# Nanobody edits against a Bacillaceae diaminopimelate epimerase

The target, diaminopimelate epimerase from Bacillaceae (possibly one domain of it): MPQILFKVQQVNRLENHHIPDTYEATVEVEIINRESGELMKQGTLPVQFNEHGSFPSISHIQQFVSDKKMQTKLLFDIRRYVRKLRPYLQPDEQ

The starting nanobody, with both chains numbered sequentially: EVQLVESGGGLVQTGDSLRLSCAASGSISSIIVMAWFRQAPGKQRELVARVIGNDFIGYADFAKVRFTISRDTAKQTVYLQMSSLRPEDTAVYYCAVVDFDRDYWGQGTQVTVSS

Every structure and binding outcome here comes from computation, not experiment.

## CDR3 and the target's helical face

What happens when the binder's Val98 goes to Pro, Phe100 to Trp and Asp101 to Gly?

The result is a large predicted loss against the starting design, which remains the incumbent. Val98 originally packs against the target's Tyr88, Phe100 lies among its Phe6, Asp77, Arg80 and Tyr81, and Asp101 forms a salt bridge with its Arg80. The variant cannot be placed reliably. Proline and glycine may reshape CDR3, but no edit is isolated.

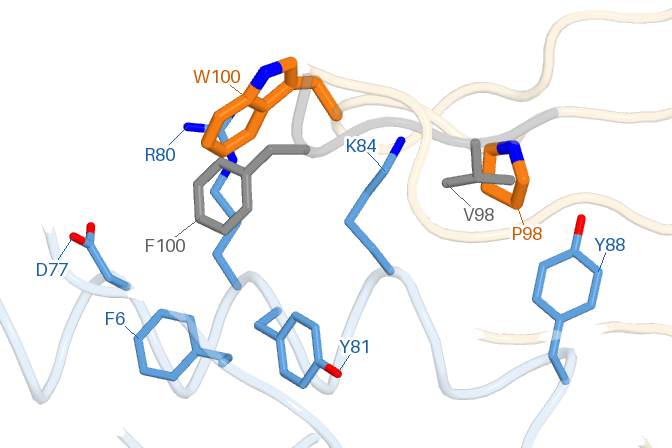
Phe100 to Trp and Val98 to Pro, overlaid on the earlier pose near target Tyr81 and Tyr88, with old side chains gray, new ones orange and target residues blue. Only one of the repeated predictions is pictured each time, with dashes for its possible hydrogen bonds; a bond that most other predictions lack is treated as absent in the text.

How does the binder fare with Asp101 to Met and Asp103 to Gln?

It is expected to be a much weaker binder, and its placement is uncertain. The two aspartates pair with the target's Arg80 and Lys84, respectively. Neutral replacements cannot form those salt bridges, a plausible cause of the loss.

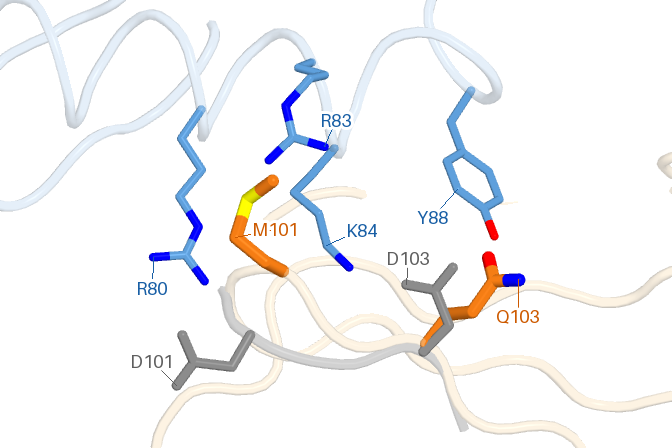
Asp101 to Met and Asp103 to Gln, overlaid on the earlier pose near target Arg80 and Lys84.

What about Val33 to Ser with Asp101 to Gln?

This pair is predicted to diminish binding sharply, leaving no dependable pose. In CDR1, serine offers less nonpolar surface than the valine that rests on the target's Tyr88, while glutamine removes the charge facing its Arg80. Either could matter.

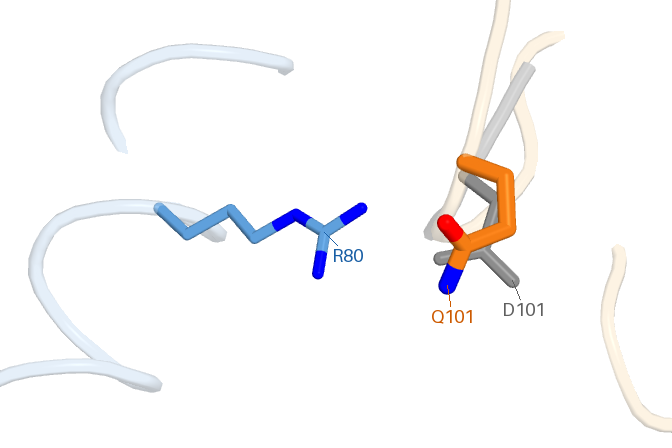
Asp101 to Gln, overlaid on the earlier pose beside target Arg80.

## CDR2 and its neighboring loops

How do Phe56 to Leu and Asp99 to Thr affect the design?

They bring a predicted gain, and this variant becomes the incumbent. In CDR2, Phe56 packs against Val8 on a target strand, whereas Leu56 meets the target's Glu93. Position 99 only grazes the target's Lys84 before and after. The smaller leucine may let CDR2 settle more comfortably, though the contacts offer no clear explanation.

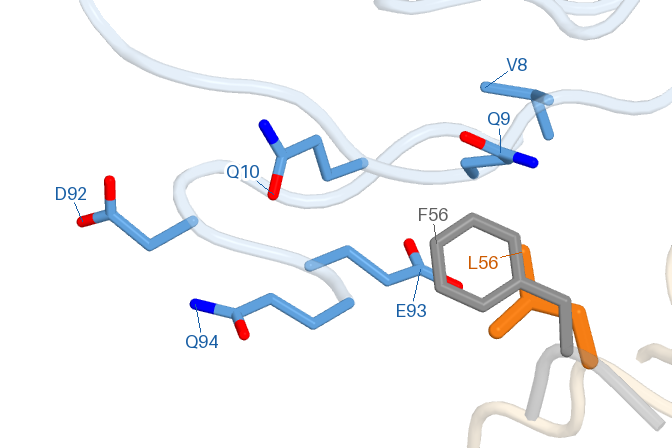
Phe56 to Leu, with target Val8 and Glu93.

What follows from Val33 to Ile and Phe100 to Tyr?

A large predicted loss follows, and the complex cannot be modelled with confidence. Val33 sits against the target's Tyr88, and Phe100 against its Asp77, Arg80 and Tyr81, with a backbone hydrogen bond to Arg80. An added methyl or hydroxyl might fit poorly at these packed sites.

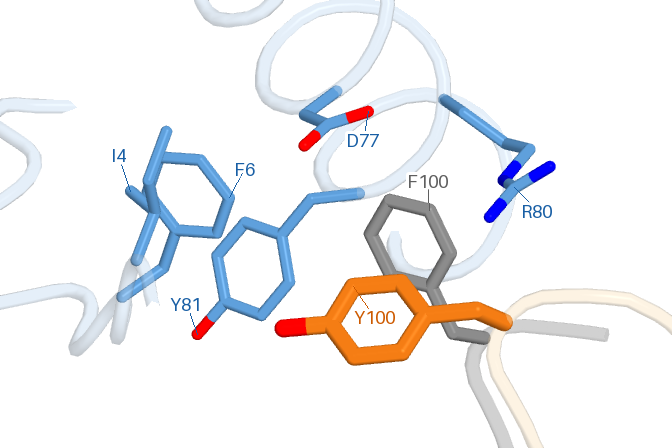
Phe100 to Tyr, near target Asp77, Arg80 and Tyr81.

And if Phe100 goes to Trp while Asp103 goes to Glu?

Expect a far weaker binder. Trp100 preserves the phenylalanine's contacts and also reaches the target's Phe6, but Glu103 gives up the salt bridge to the target's Lys84. That makes Glu103 the likelier cause: it has the same charge, but its extra length may misplace the carboxylate.

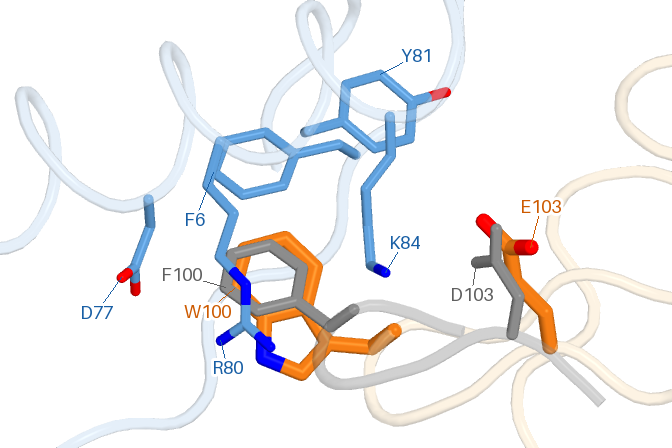
Phe100 to Trp and Asp103 to Glu, with target Phe6, Tyr81 and Lys84.

How does a trial of Ile32 to Tyr, Ile52 to Val and Phe100 to Leu turn out?

Binding is predicted to diminish greatly, and no reliable pose emerges. Ile32 normally covers the target's Tyr81 and Leu85, and Ile52 also meets that Leu85. Enlarging one, trimming the other and removing the ring at 100 may together spoil the hydrophobic fit.

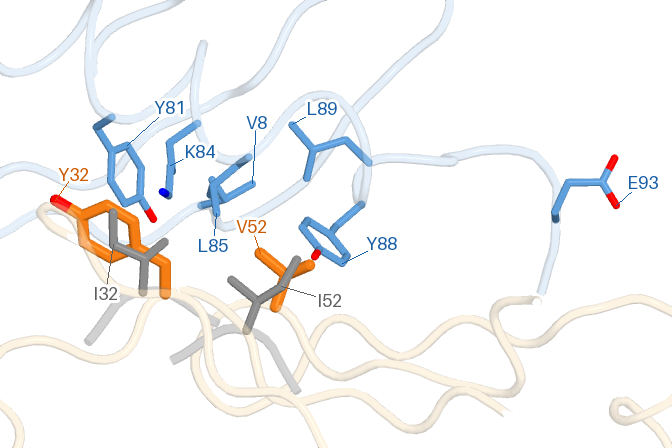
Ile52 to Val and Ile32 to Tyr, near target Tyr81 and Leu85.

What comes of Val33 to Ala, Leu56 to Tyr and Gly58 to Ala?

The predicted loss is large. Ala33 no longer packs against the target's Tyr88 and only brushes its Leu85. Tyr56 trades the target's Glu93 for its Val8, and Ala58 grazes its Gln90, where glycine had no lasting contact. The binder's Arg50 also loses a salt bridge to Glu93, so both packing and charge pairing may suffer.

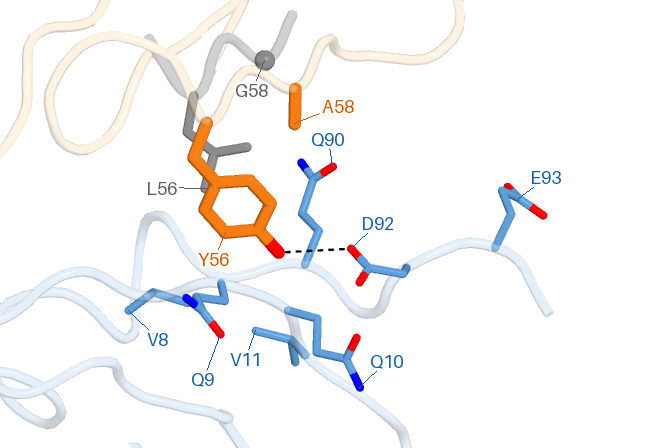
Leu56 to Tyr and Gly58 to Ala, with target Val8, Gln90 and Glu93.

Suppose Leu56 to Tyr comes with Asp101 to Tyr and Asp103 to Glu?

This variant is expected to be a weaker binder. Tyr56 again shifts from the target's Glu93 to its Val8. Asp101 makes a backbone hydrogen bond to the target's Arg80 in the incumbent, whereas Tyr101 only skims Arg80 and Lys84. Glu103 again misses Lys84, supporting the inference that aspartate's length suits that salt bridge.

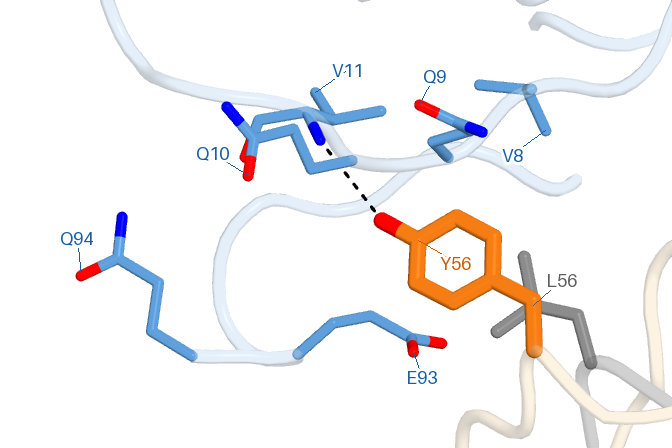
Leu56 to Tyr, with target Val8 and Glu93.

## CDR1 and the region around the target's Lys84 and Leu85

What is the effect of Ser30 to Asn, Thr99 to Asp and Arg102 to Lys?

Predicted binding is essentially unchanged, so the incumbent stays. Neither residue at 30 holds a contact, and both at 102 just graze the target's Lys84. Asp99 turns a light touch on that lysine into a backbone hydrogen bond, with no net benefit. These positions appear to tolerate modest substitutions.

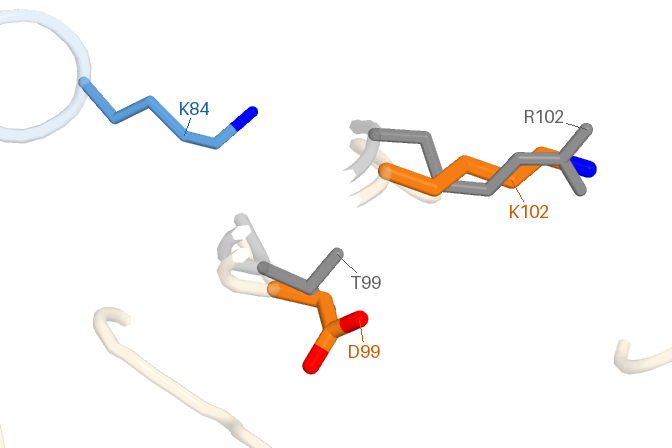
Thr99 to Asp and Arg102 to Lys, beside target Lys84.

Where do Ile32 to Ala, Phe100 to Asn and Asp103 to Trp lead?

They lead to a heavy predicted loss and an uncertain pose. The first two strip nonpolar bulk from around the target's Tyr81, and the third removes the partner of its Lys84. Any of these could be responsible.

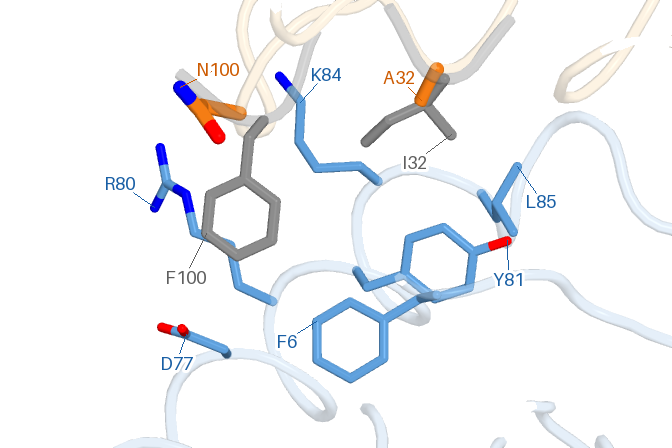
Phe100 to Asn and Ile32 to Ala, overlaid on the earlier pose near target Tyr81 and Leu85.

How about Val33 to Met with Ile52 to Arg?

A much weaker binder is expected, with no trustworthy placement. Val33 and Ile52 press compact, branched side chains against the target's Tyr88 and Leu85, respectively. Longer replacements, one of them charged, probably suit this hydrophobic patch poorly.

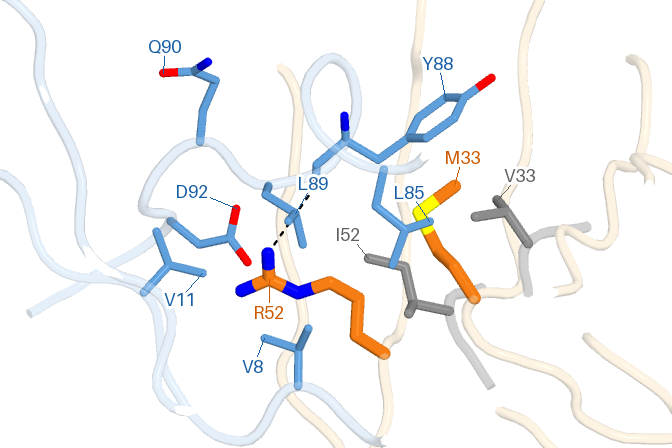
Ile52 to Arg and Val33 to Met, near target Leu85 and Tyr88.

What do Ser30 to Arg, Ile32 to Leu and Arg102 to Asp do?

They are predicted to boost binding, and all three carry forward in the new incumbent. Arg30 reaches the target's Leu5, which serine did not, while Leu32 keeps the packing on its Tyr81 and Leu85. The binder's Ile52 now also meets the target's Tyr88. Asp102 still only brushes the target's Lys84, although a negative charge may suit that neighborhood. The credit cannot be divided among the edits.

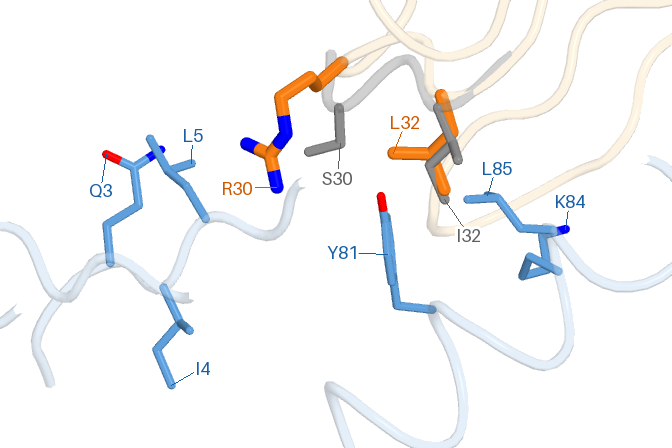
Ile32 to Leu and Ser30 to Arg, with target Leu5, Tyr81 and Leu85.

## Around the target's Tyr88 and Arg80

What results from Arg50 to Lys, Ile52 to Arg and Tyr59 to Asp?

A steep predicted loss results. Lys50 still lies against the target's Tyr88 but lacks arginine's hydrogen bond to its backbone. Arg52 exchanges packing on the target's Leu85 and Tyr88 for a hydrogen bond to the backbone of its Val8, apparently a poor trade. Position 59 makes no consistent contact either way.

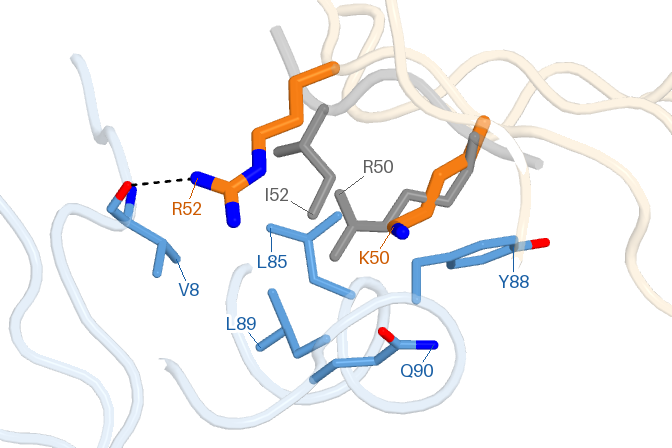
Ile52 to Arg and Arg50 to Lys, with target Val8, Leu85 and Tyr88.

What if Phe100 goes to Glu and Asp102 to Gly?

The edits are predicted to diminish binding severely, and the pose becomes unreliable. Glutamate replaces a ring nestled against the target's Phe6, Arg80 and Tyr81, and could be repelled by its Asp77. Asp102 has little contact to lose, though glycine might loosen the loop.

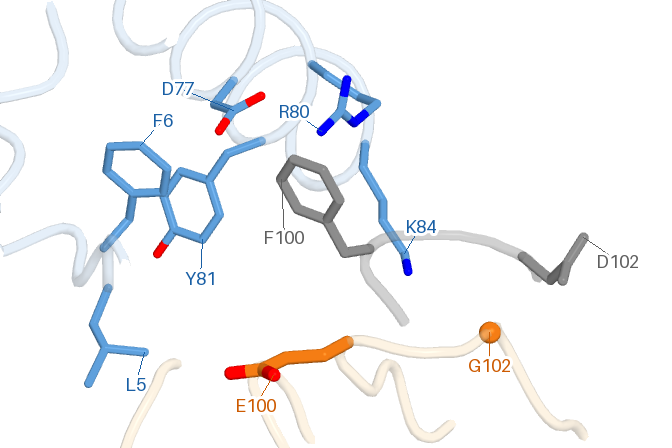
Phe100 to Glu and Asp102 to Gly, near target Asp77, Tyr81 and Lys84.

How do Ile52 to Leu and Asp101 to Arg compare with the incumbent?

They give a predicted loss. Leu52 only skims the target's Leu85, Tyr88 and Leu89, where isoleucine packs against the first two. Arg101 loses the backbone hydrogen bond to the target's Arg80 and brings positive charge near that residue and Lys84. The binder's Asn54 gains packing on the target's Lys7 and a hydrogen bond to its Val8 backbone, apparently too little to compensate.

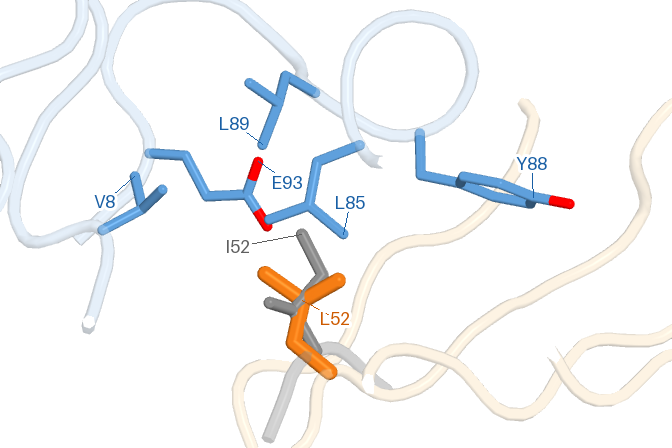
Ile52 to Leu, with target Leu85, Tyr88 and Leu89.

What is the outcome of Val33 to Trp with Arg50 to Phe?

The variant is expected to be a far weaker binder and cannot be positioned confidently. Both original residues pack against the target's Tyr88, with Val33 also on its Leu85. Two aromatic rings may crowd this site, and phenylalanine cannot supply arginine's side-chain hydrogen bond.

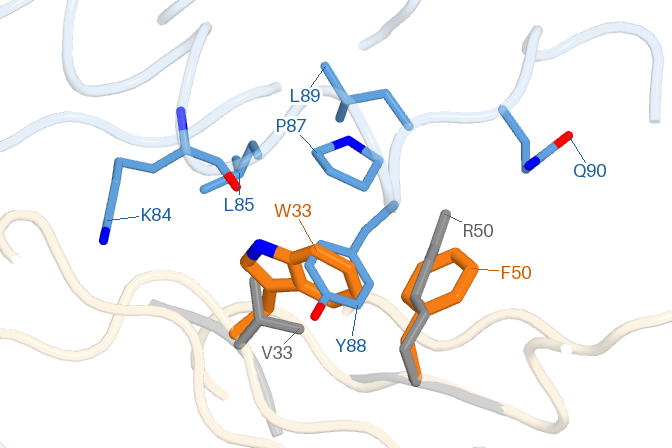
Arg50 to Phe and Val33 to Trp, overlaid on the earlier pose near target Leu85 and Tyr88.

And Leu56 to Tyr together with Asp102 to Glu?

This pair is predicted to diminish binding. Tyr56 packs against the target's Val8, which Leu56 now only brushes, and Glu102 grazes its Lys84 as aspartate does. The binder's Asp101 loses its backbone hydrogen bond to the target's Arg80. More contact with Val8 does not appear to guarantee a better fit.

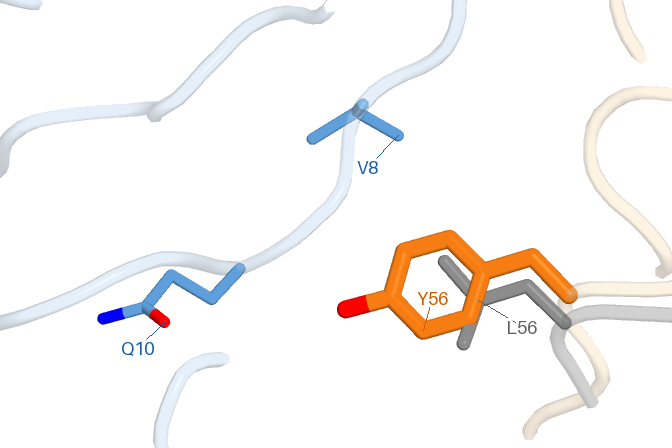
Leu56 to Tyr, with target Val8 and Gln10.

What happens with Ala96 to Arg and Phe100 to Trp?

The trial yields a predicted gain and a new incumbent. At the base of CDR3, Ala96 hardly reaches the target's Tyr88, but the longer Arg96 hydrogen-bonds to it. Trp100 retains the packing on the target's Phe6, Asp77, Arg80 and Tyr81, and the backbone hydrogen bond to Arg80, although Asp101 loses its own. The new bond to Tyr88 may help, but neither edit is tested alone. Tryptophan's success here suggests that its earlier losses owed much to the accompanying edits.

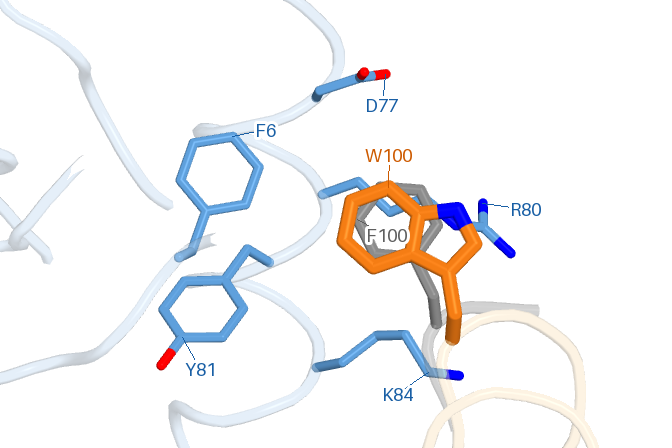
Phe100 to Trp, with target Phe6, Asp77, Arg80 and Tyr81.

## What this target wants from a binder

The best design overall carries Ser30 to Arg, Ile32 to Leu, Phe56 to Leu, Ala96 to Arg, Asp99 to Thr, Phe100 to Trp and Arg102 to Asp. Its interface is modelled with confidence, and it is expected to be a much stronger binder than the starting design.

Its sequence: EVQLVESGGGLVQTGDSLRLSCAASGSISRILVMAWFRQAPGKQRELVARVIGNDLIGYADFAKVRFTISRDTAKQTVYLQMSSLRPEDTAVYYCRVVTWDDDYWGQGTQVTVSS

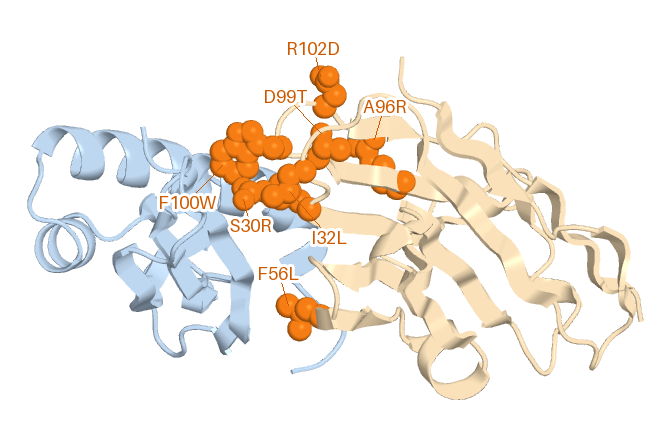
The final complex, with the target pale blue, the binder pale orange and side chains that differ from the start as orange spheres.

The predictions favor enclosing the target's Tyr88 with the binder's nonpolar Val33, Ile52 and Val98 and framework residues Phe37 and Leu47, while Arg50 and Arg96 supply hydrogen bonds. They favor Leu or Ile at 32 against the target's Tyr81, and Phe or Trp at 100 among its Phe6, Asp77, Arg80 and Tyr81. Aspartate is preferred at 103, for the salt bridge to the target's Lys84, and at 101, near its Arg80. Binder positions 30, 99 and 102 look more permissive.

Since every trial combines edits, the cautions are inferences. The predictions discourage resizing Val33, replacing Arg50, putting charge at 52, placing tyrosine at 56 or 100, removing the ring at 100, and lengthening or neutralizing Asp103.